# Fitting a Two-Helix Binder to a Greasy Groove Edged with Charge

The target is the DNA polymerase helix-hairpin-helix motif domain-containing protein from Mycoplasma sp. Its chosen site poses a mixed chemical problem. Aromatic and aliphatic side chains offer greasy surface, but lysine, arginine, aspartate and glutamate sit close by, and stretches of exposed backbone want hydrogen-bond partners. A binder has to bury the first group without leaving the others poorly matched.

Every structure and every verdict on binding here is computed; nothing has been measured.

Target sequence: MSRGFKFRNIDIYRSLEKTFILHEDNESLIIPLMAIDGLGEQVAKNIVVEREKGSFISEKDFIDRTKINKTQLGKLKALDILNFN

The starting binder is a 63-residue minibinder that meets the site with two helices. It is the first current lead.

Starting binder: SRRKLFEKRARELVRENRKVLEEFIERRAREEGDENPRERLEELLRQAREVAREQLERAAAAQ

Backbone model:
Amino acid sequence: MSRGFKFRNIDIYRSLEKTFILHEDNESLIIPLMAIDGLGEQVAKNIVVEREKGSFISEKDFIDRTKINKTQLGKLKALDILNFN
Amino acid sequence: SRRKLFEKRARELVRENRKVLEEFIERRAREEGDENPRERLEELLRQAREVAREQLERAAAAQ
């Protein structure tokens, strides 16, 4: 029986605002967006809602749809979790 | 200290996840025949708090 649990990095297209998600392997969990200090609940909610409408195609598109501010955006960039396409 | 601040925030975040984490443990216990799911839940909660604290610190350092 495994003692450890596997935690997967925050994923802009999969993570929920405040809730861990059970990964399909039934052994790992995806970390919530609000484990990013300073992101804010509204921006996290916007990310989750907007990604369902279609992927983010550019940084400008991401900013426009999520209302993320410069400081928050810089954090996402530094954490290397932004993907556009 | 900043570590204690992030530990507090991590506990708050994980507290809101207790139900989901319990369901995860119950599912695995059912599949694997785990005899001590409560002990596994407590370990999961501890690890989740540590992971959340680490992510909060990483994000704060990214400023």
């Amino acid at each position: 029986m495994s003692r450890g649990f596997k935690f997967r990095n925050i994923d802009i297209y999969r993570s929920l605002e405040k809730t861990f998600i059970l990964h399909e392997d039934n052994e790992s969990l995806i970390i919530p967006l609000m484990a990013i200090d300073g992101l804010g609940e509204q921006v996290a909610k916007n990310i989750v809602v907007e990604r369902e409408k279609g992927s983010f195609i550019s940084e400008k598109d991401f900013i426009d749809r999520t209302k993320i501010n410069k400081t928050q955006l810089g954090k996402l960039k530094a954490l290397d979790i932004l993907n556009f396409n | 200290s900043r570590r204690k601040l992030f530990e507090k925030r991590a506990r708050e975040l994980v507290r809101e996840n207790r139900k989901v984490l319990e369901e995860f443990i119950e599912r695995r216990a059912r599949e694997e025949g785990d005899e001590n799911p409560r002990e596994r839940l407590e370990e999961l909660l501890r690890q989740a708090r540590e992971v959340a604290r680490e992510q909060l610190e990483r994000a704060a350092a990214a400023q």

## Step 1: L56F

L56, on binder helix 2, rests against the target's A35 and D37, while its backbone hydrogen-bonds to the backbone of A35. The replacement is phenylalanine.

Checked L56F in silico; it looks like a binder upgrade, and it becomes the current lead. F56 keeps all these contacts, and binder R27 gains a hydrogen bond to target N26. The broader aromatic surface probably helps beside A35.

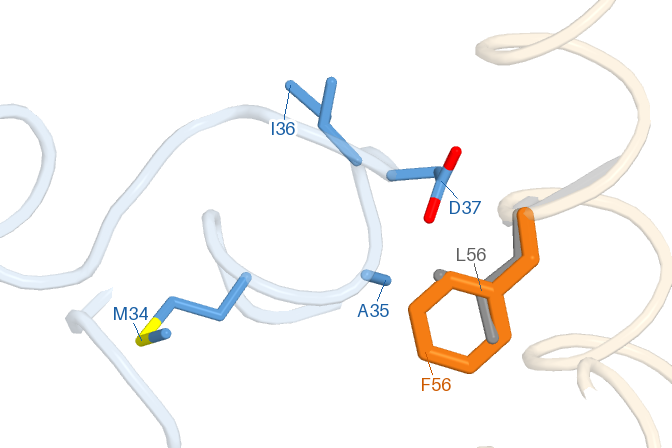
Close-up of L56F with target residues M34, A35, I36 and D37; the old side chain is gray, the new one orange and the target blue. Only one of the repeated predictions is pictured each time, with dashes for its possible hydrogen bonds; the text goes by what most predictions agree on, which may be fewer bonds.

## Step 2: E16L + F24H

Both positions are on binder helix 1. E16 lightly touches target K18, whereas F24 is buried among F5, L22, E27, S28 and L29. Leucine replaces the first and histidine the second.

The E16L + F24H variant looks like a much worse binder than the running best in the model, so the lead stays. H24 keeps only E27 and L29, and binder L21 loses L29. Histidine, smaller and more polar, is probably a poor filler for this greasy pocket, though the pair cannot be separated.

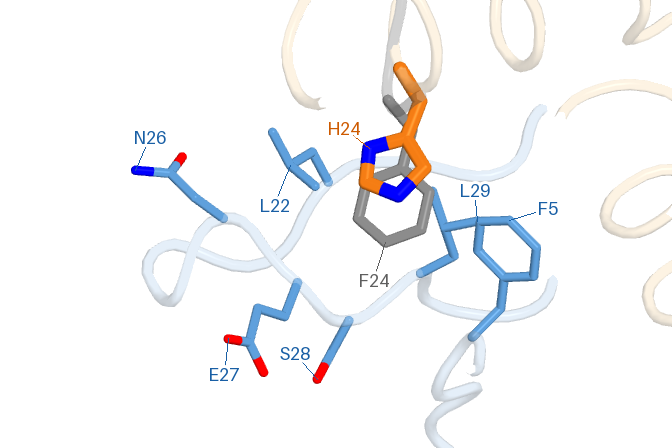
Close-up of F24H with target residues F5, L22, N26, E27, S28 and L29.

## Step 3: R58W

R58, on helix 2, lies along the target's L79. Tryptophan exchanges its charge for a large aromatic surface.

It is the R58W variant whose binding to the target is assessed here, and that binding is predicted to be weaker than that of the running best. The lead is unchanged. W58 still meets L79, while R27 loses its hydrogen bond to target N26. These contacts don't clearly explain the drop.

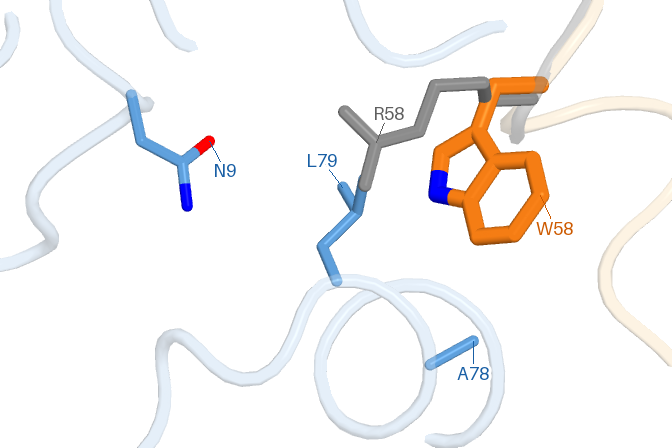
Close-up of R58W with target residues N9, A78 and L79.

## Step 4: Q47L + A60Q

On helix 2, the side chain of Q47 hydrogen-bonds to the backbone of target F5 and also touches F5 and F7. A60 grazes D37. The replacements are leucine at 47 and glutamine at 60.

Incorporating Q47L + A60Q is predicted to reduce affinity, and the lead stays put. L47 still covers F5 and F7, but the side-chain hydrogen bond is gone, which leucine cannot make. Q60 adds only a light touch on K75. The loss at 47 is a plausible cause, not an isolated one.

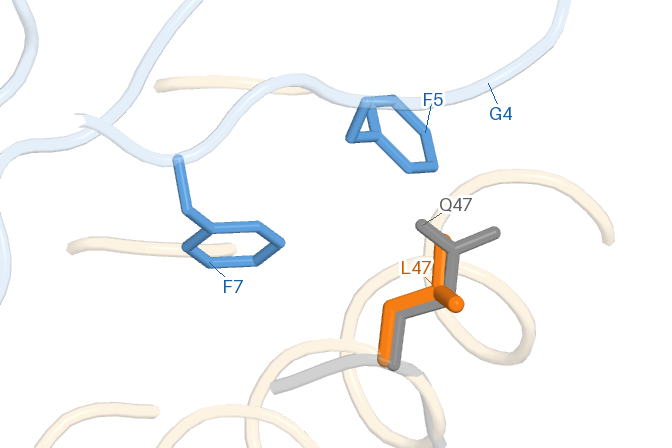
Close-up of Q47L with target residues G4, F5 and F7.

## Step 5: A60I

Position 60 now changes alone. A60, on helix 2, has only a slight contact with target D37, and isoleucine gives it a larger, greasier side chain.

A60I is likely a setback, and a large one by prediction; the lead remains. I60 brushes D37 and K75 without settling firmly on either. A greasy side chain probably gains little beside two charged ones.

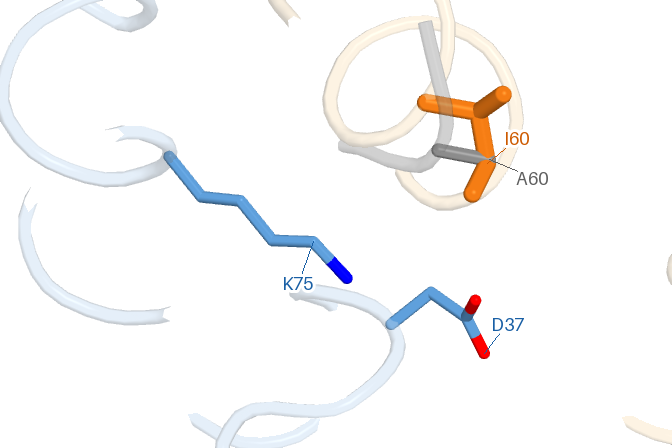
Close-up of A60I with target residues D37 and K75.

## Step 6: L44Q + R58N

L44 on helix 2 covers target F5, and R58 on the same helix lies against L79. Glutamine and asparagine take their places.

Introduced into this binder, L44Q + R58N is predicted to be a severe setback for binding, and the lead holds. The model no longer places the interface reliably, so new contacts can't be read. Trading a greasy side chain for a polar amide opposite F5 may contribute, but R58N changes too.

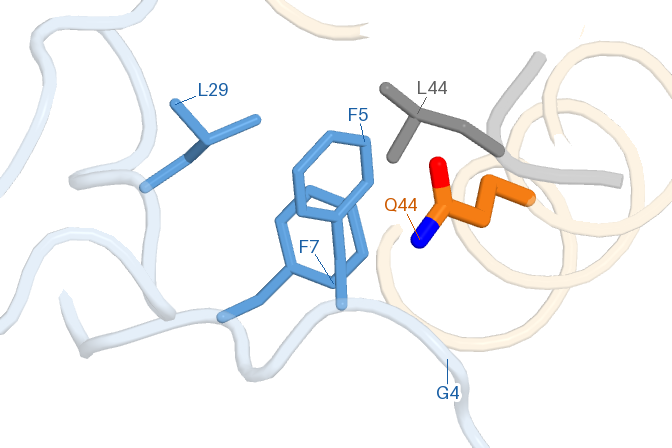
Close-up of L44Q with target residues G4, F5, F7 and L29.

## Step 7: F56I

In the lead, F56 on helix 2 touches target A35 and D37, with its backbone bonded to that of A35. Isoleucine keeps the position greasy but removes the ring.

Checked F56I in silico; it looks like a steep binder downgrade, and F56 stays. I56 retains the same contacts, yet binder F6 loses D37. Losing the aromatic surface is the likeliest reason, though the contacts at 56 alone don't show it.

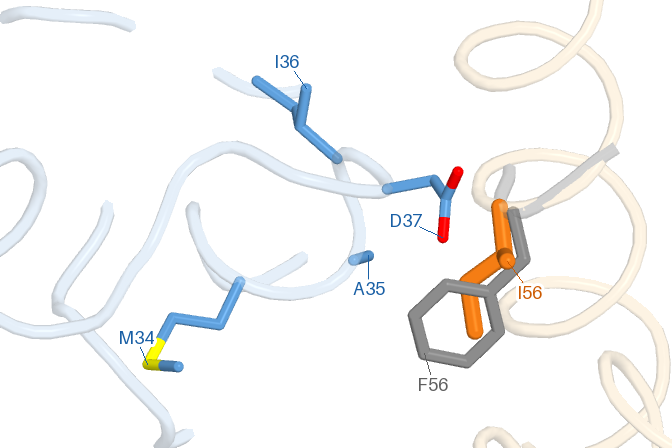
Close-up of F56I with target residues M34, A35, I36 and D37.

## Step 8: Q55I + F56L

Q55, on helix 2, touches target I31 and A35; its neighbor F56 meets A35 and D37. Isoleucine goes in at 55, while 56 returns to the starting leucine.

The Q55I + F56L variant looks like a worse binder than the running best in prediction, so neither replacement is kept. I55 reaches I10, I31, A35 and L79, a wider greasy contact. L56, however, loses A35, including the backbone bond. Loss of the ring at 56 may outweigh the gain at 55.

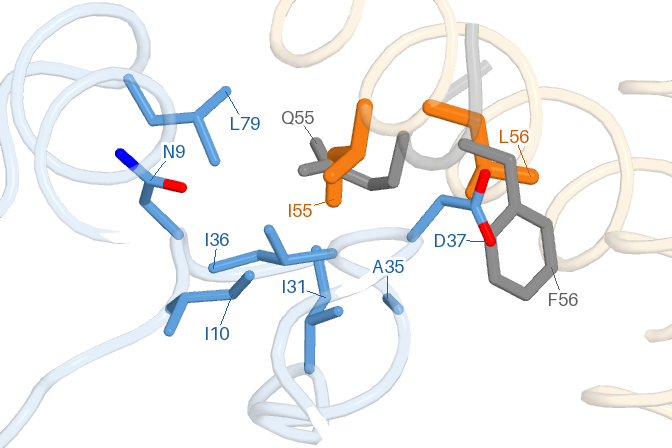
Close-up of Q55I + F56L with target residues N9, I10, I31, A35, I36, D37 and L79.

## Step 9: V51I

V51, in the middle of helix 2, sits against the target's F7 and I31. Isoleucine is just one carbon larger.

It is the V51I variant whose binding to the target is assessed here, and that binding is modelled as weaker than that of the running best. The lead keeps V51. I51 touches the same two residues, so the contacts give no explanation; slight crowding is possible.

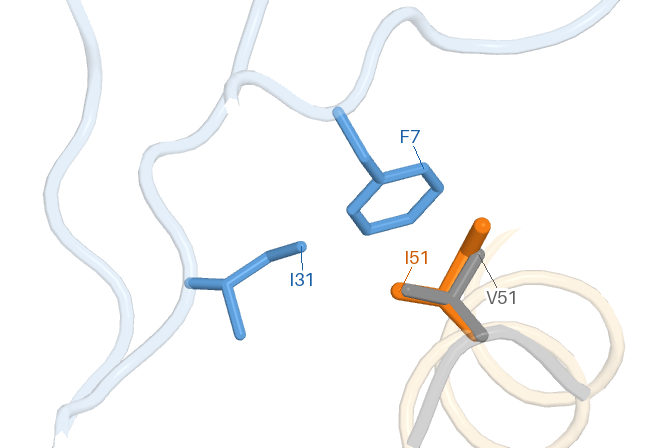
Close-up of V51I with target residues F7 and I31.

## Step 10: F24N + Q47S

F24 on helix 1 fills the pocket formed by target F5, L22, E27, S28 and L29. Q47 on helix 2 bonds through its side chain to the backbone of F5. Asparagine and serine replace them.

Incorporating F24N + Q47S is predicted to reduce affinity greatly, and the lead stands. The interface is no longer placed with confidence. Asparagine is small and polar where the pocket is greasy, a likely problem, but serine's share is unknown.

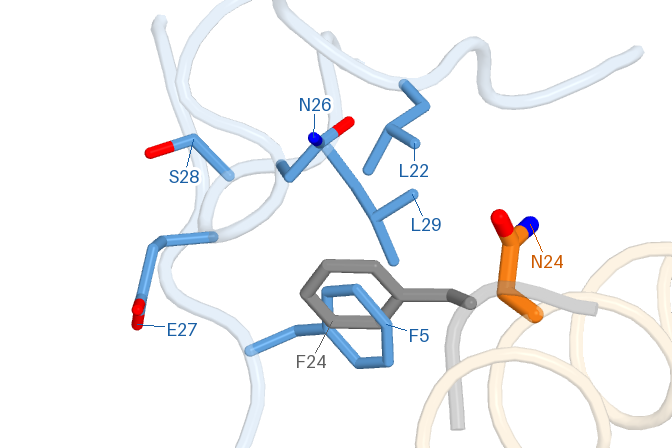
Close-up of F24N with target residues F5, L22, N26, E27, S28 and L29.

## Step 11: E32R + Q47E

E32, near the end of helix 1, forms a salt bridge with target R3. Q47, on helix 2, holds the backbone of F5 and touches F5 and F7. Arginine reverses the charge at 32, and glutamate introduces one at 47.

E32R + Q47E is likely an improvement by prediction, and both replacements enter the lead. R32 now pairs with target E27. E47 lies against R3 and F7, and its side chain bonds to the backbone of G4 and F5. Better charge matching on both sides is a reasonable inference, with the credit shared.

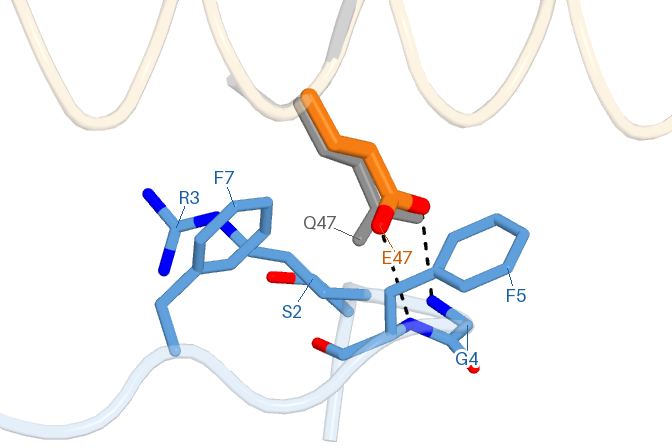
Close-up of Q47E with target residues S2, R3, G4, F5 and F7.

## Step 12: A48L + A59V

Two small helix 2 residues change. A48 touches target F7, and A59 touches I36 and D37. Leucine and valine add bulk.

Introduced into this binder, A48L + A59V is predicted to be a major setback for binding, and both alanines stay. L48 gains F20, but V59 moves from I36 and D37 to L79, and other contacts shift. The added bulk probably disturbs a close fit, at one site or both.

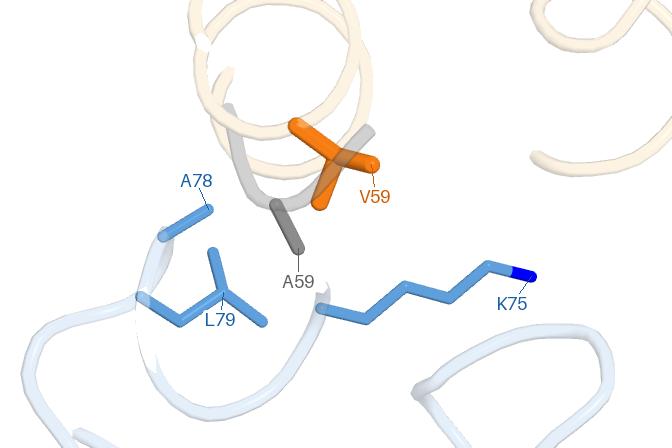
Close-up of A59V, with the old binder laid onto the new pose, and target residues K75, A78 and L79.

## Step 13: L13E

L13, on helix 1, covers target K18 and P32. Glutamate brings a negative charge near that lysine.

Checked L13E in silico; it looks like a drastic binder downgrade, so L13 remains. E13 makes only faint contact with P32, M34 and A35, and none with K18. An acid is probably a poor substitute for greasy contact here.

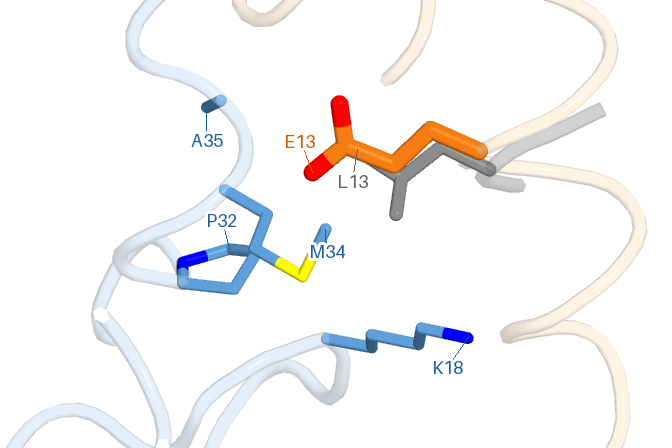
Close-up of L13E with target residues K18, P32, M34 and A35.

## Step 14: E31Q + Q55F

E31 on helix 1 grazes target N26, and Q55 on helix 2 touches I31 and A35. Glutamine removes the charge at 31; phenylalanine brings a ring to 55.

The E31Q + Q55F variant looks like a better binder than the running best in the model, and both replacements join the lead. F55 spans N9, I10, I31, A35 and L79, while Q31 lightly touches D25, N26 and E27. The larger greasy contact at 55 likely matters, but E31Q may share the credit.

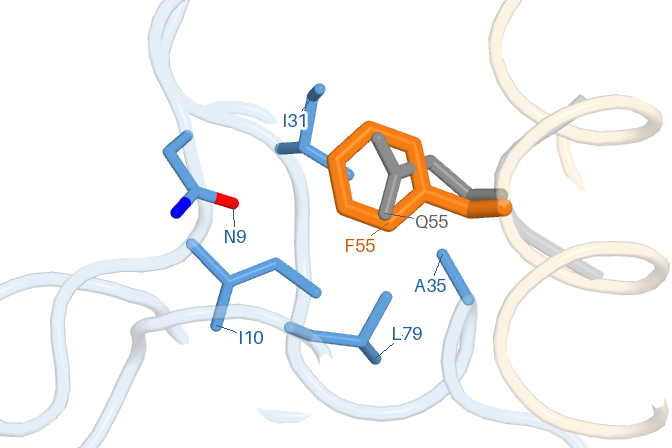
Close-up of Q55F with target residues N9, I10, I31, A35 and L79.

## Step 15: N17V + V20A

On helix 1, the side chain of N17 hydrogen-bonds to the backbone of target K18 and F20. V20 touches T19 and L22. Valine and alanine replace them.

It is the N17V + V20A variant whose binding to the target is assessed here, and that binding is predicted to be far weaker than that of the running best. The lead stays. The model cannot settle the interface. Valine's side chain cannot hydrogen-bond, a likely but unisolated cause.

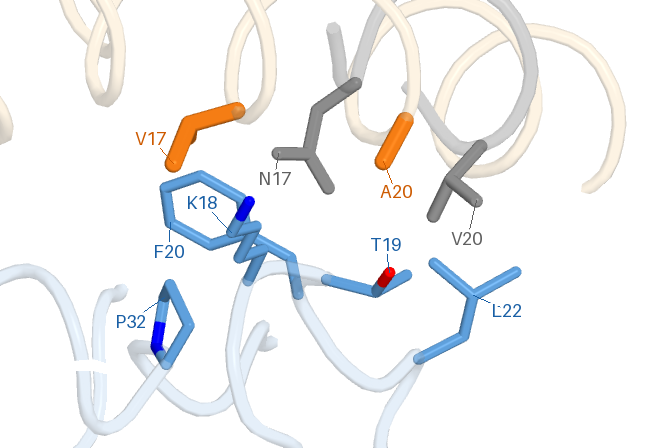
Close-up of N17V + V20A, with the variant laid onto the earlier design's pose, and target residues K18, T19, F20, L22 and P32.

## Step 16: L13Q + V20L

L13 covers target K18 and P32, and V20, also on helix 1, touches T19 and L22. The replacements are an uncharged glutamine and a larger leucine.

Incorporating L13Q + V20L is predicted to reduce affinity sharply, leaving the lead as it is. Q13 has only weak contacts, and L20 shifts to F20, while binder L21 loses F20. Polarity at 13 probably hurts, though V20L may add to the damage.

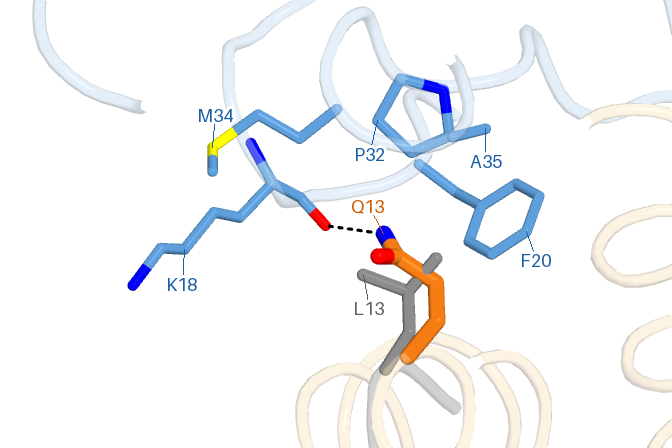
Close-up of L13Q with target residues K18, F20, P32, M34 and A35.

## Step 17: E43H

E43, on helix 2, lies against target F5. Histidine replaces the acid with a ring.

E43H is likely a wash by prediction, and the lead keeps E43. H43 touches F5 more lightly, so this contact probably contributes little.

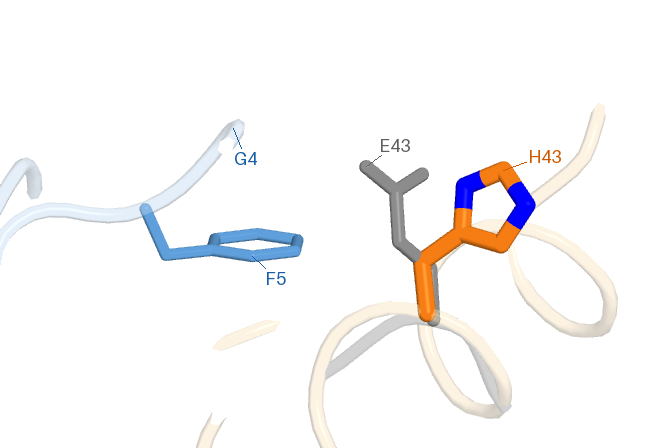
Close-up of E43H with target residues G4 and F5.

## Step 18: N17D + L44E

N17 on helix 1 bonds to the backbone of target K18 and F20, and L44 on helix 2 covers F5. Aspartate and glutamate bring negative charge to both.

Introduced into this binder, N17D + L44E is predicted to be a heavy setback for binding, and the lead is unchanged. The interface has no dependable placement. A charged side chain facing F5 is a likely fault, but N17D is not ruled out.

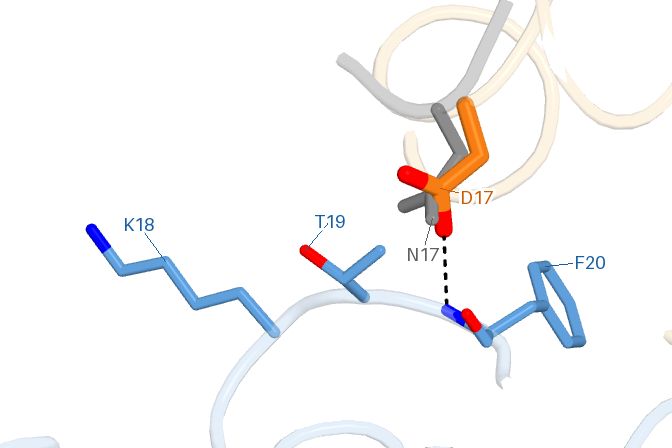
Close-up of N17D with target residues K18, T19 and F20.

## The best design

The overall best is the lead from step 14, carrying L56F, E32R, Q47E, E31Q and Q55F. It is predicted to bind far better than the starting binder.

Final binder: SRRKLFEKRARELVRENRKVLEEFIERRARQRGDENPRERLEELLREAREVAREFFERAAAAQ

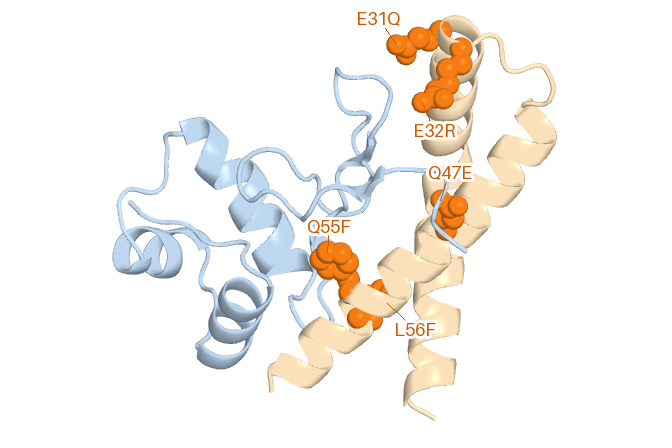
The whole final complex, with the target pale blue, the binder pale orange, and the side chains that differ from the start shown as orange spheres.

## What this target wants from a binder

The predictions favor greasy side chains at the core of both helices. Position 13 wants leucine against target K18 and P32; glutamate alone is costly there, and glutamine fails in company. Phenylalanine at 24 suits the pocket around F5, L22 and L29, and leucine at 44 suits F5. Polar replacements at both fail, though always alongside another change.

On helix 2, position 56 favors phenylalanine over leucine or isoleucine. A large aromatic also looks promising at 55, where it reaches I10, I31 and L79, but its benefit is not separated from that of E31Q.

Polar groups matter where the target offers backbone or charge. Asparagine at 17 appears valuable for holding the backbone of K18 and F20, although both of its replacements are tested in pairs. Glutamate at 47, near R3, and arginine at 32, facing E27, are favored together.

The predictions also advise against indiscriminate bulk. Isoleucine is unfavorable at 51 and 60, tryptophan at 58, and enlarging alanines 48 and 59 together is costly. Position 43 looks tolerant, at least of histidine. New contacts alone are no guarantee: the side chain has to suit its neighbors and leave the rest of the interface in place.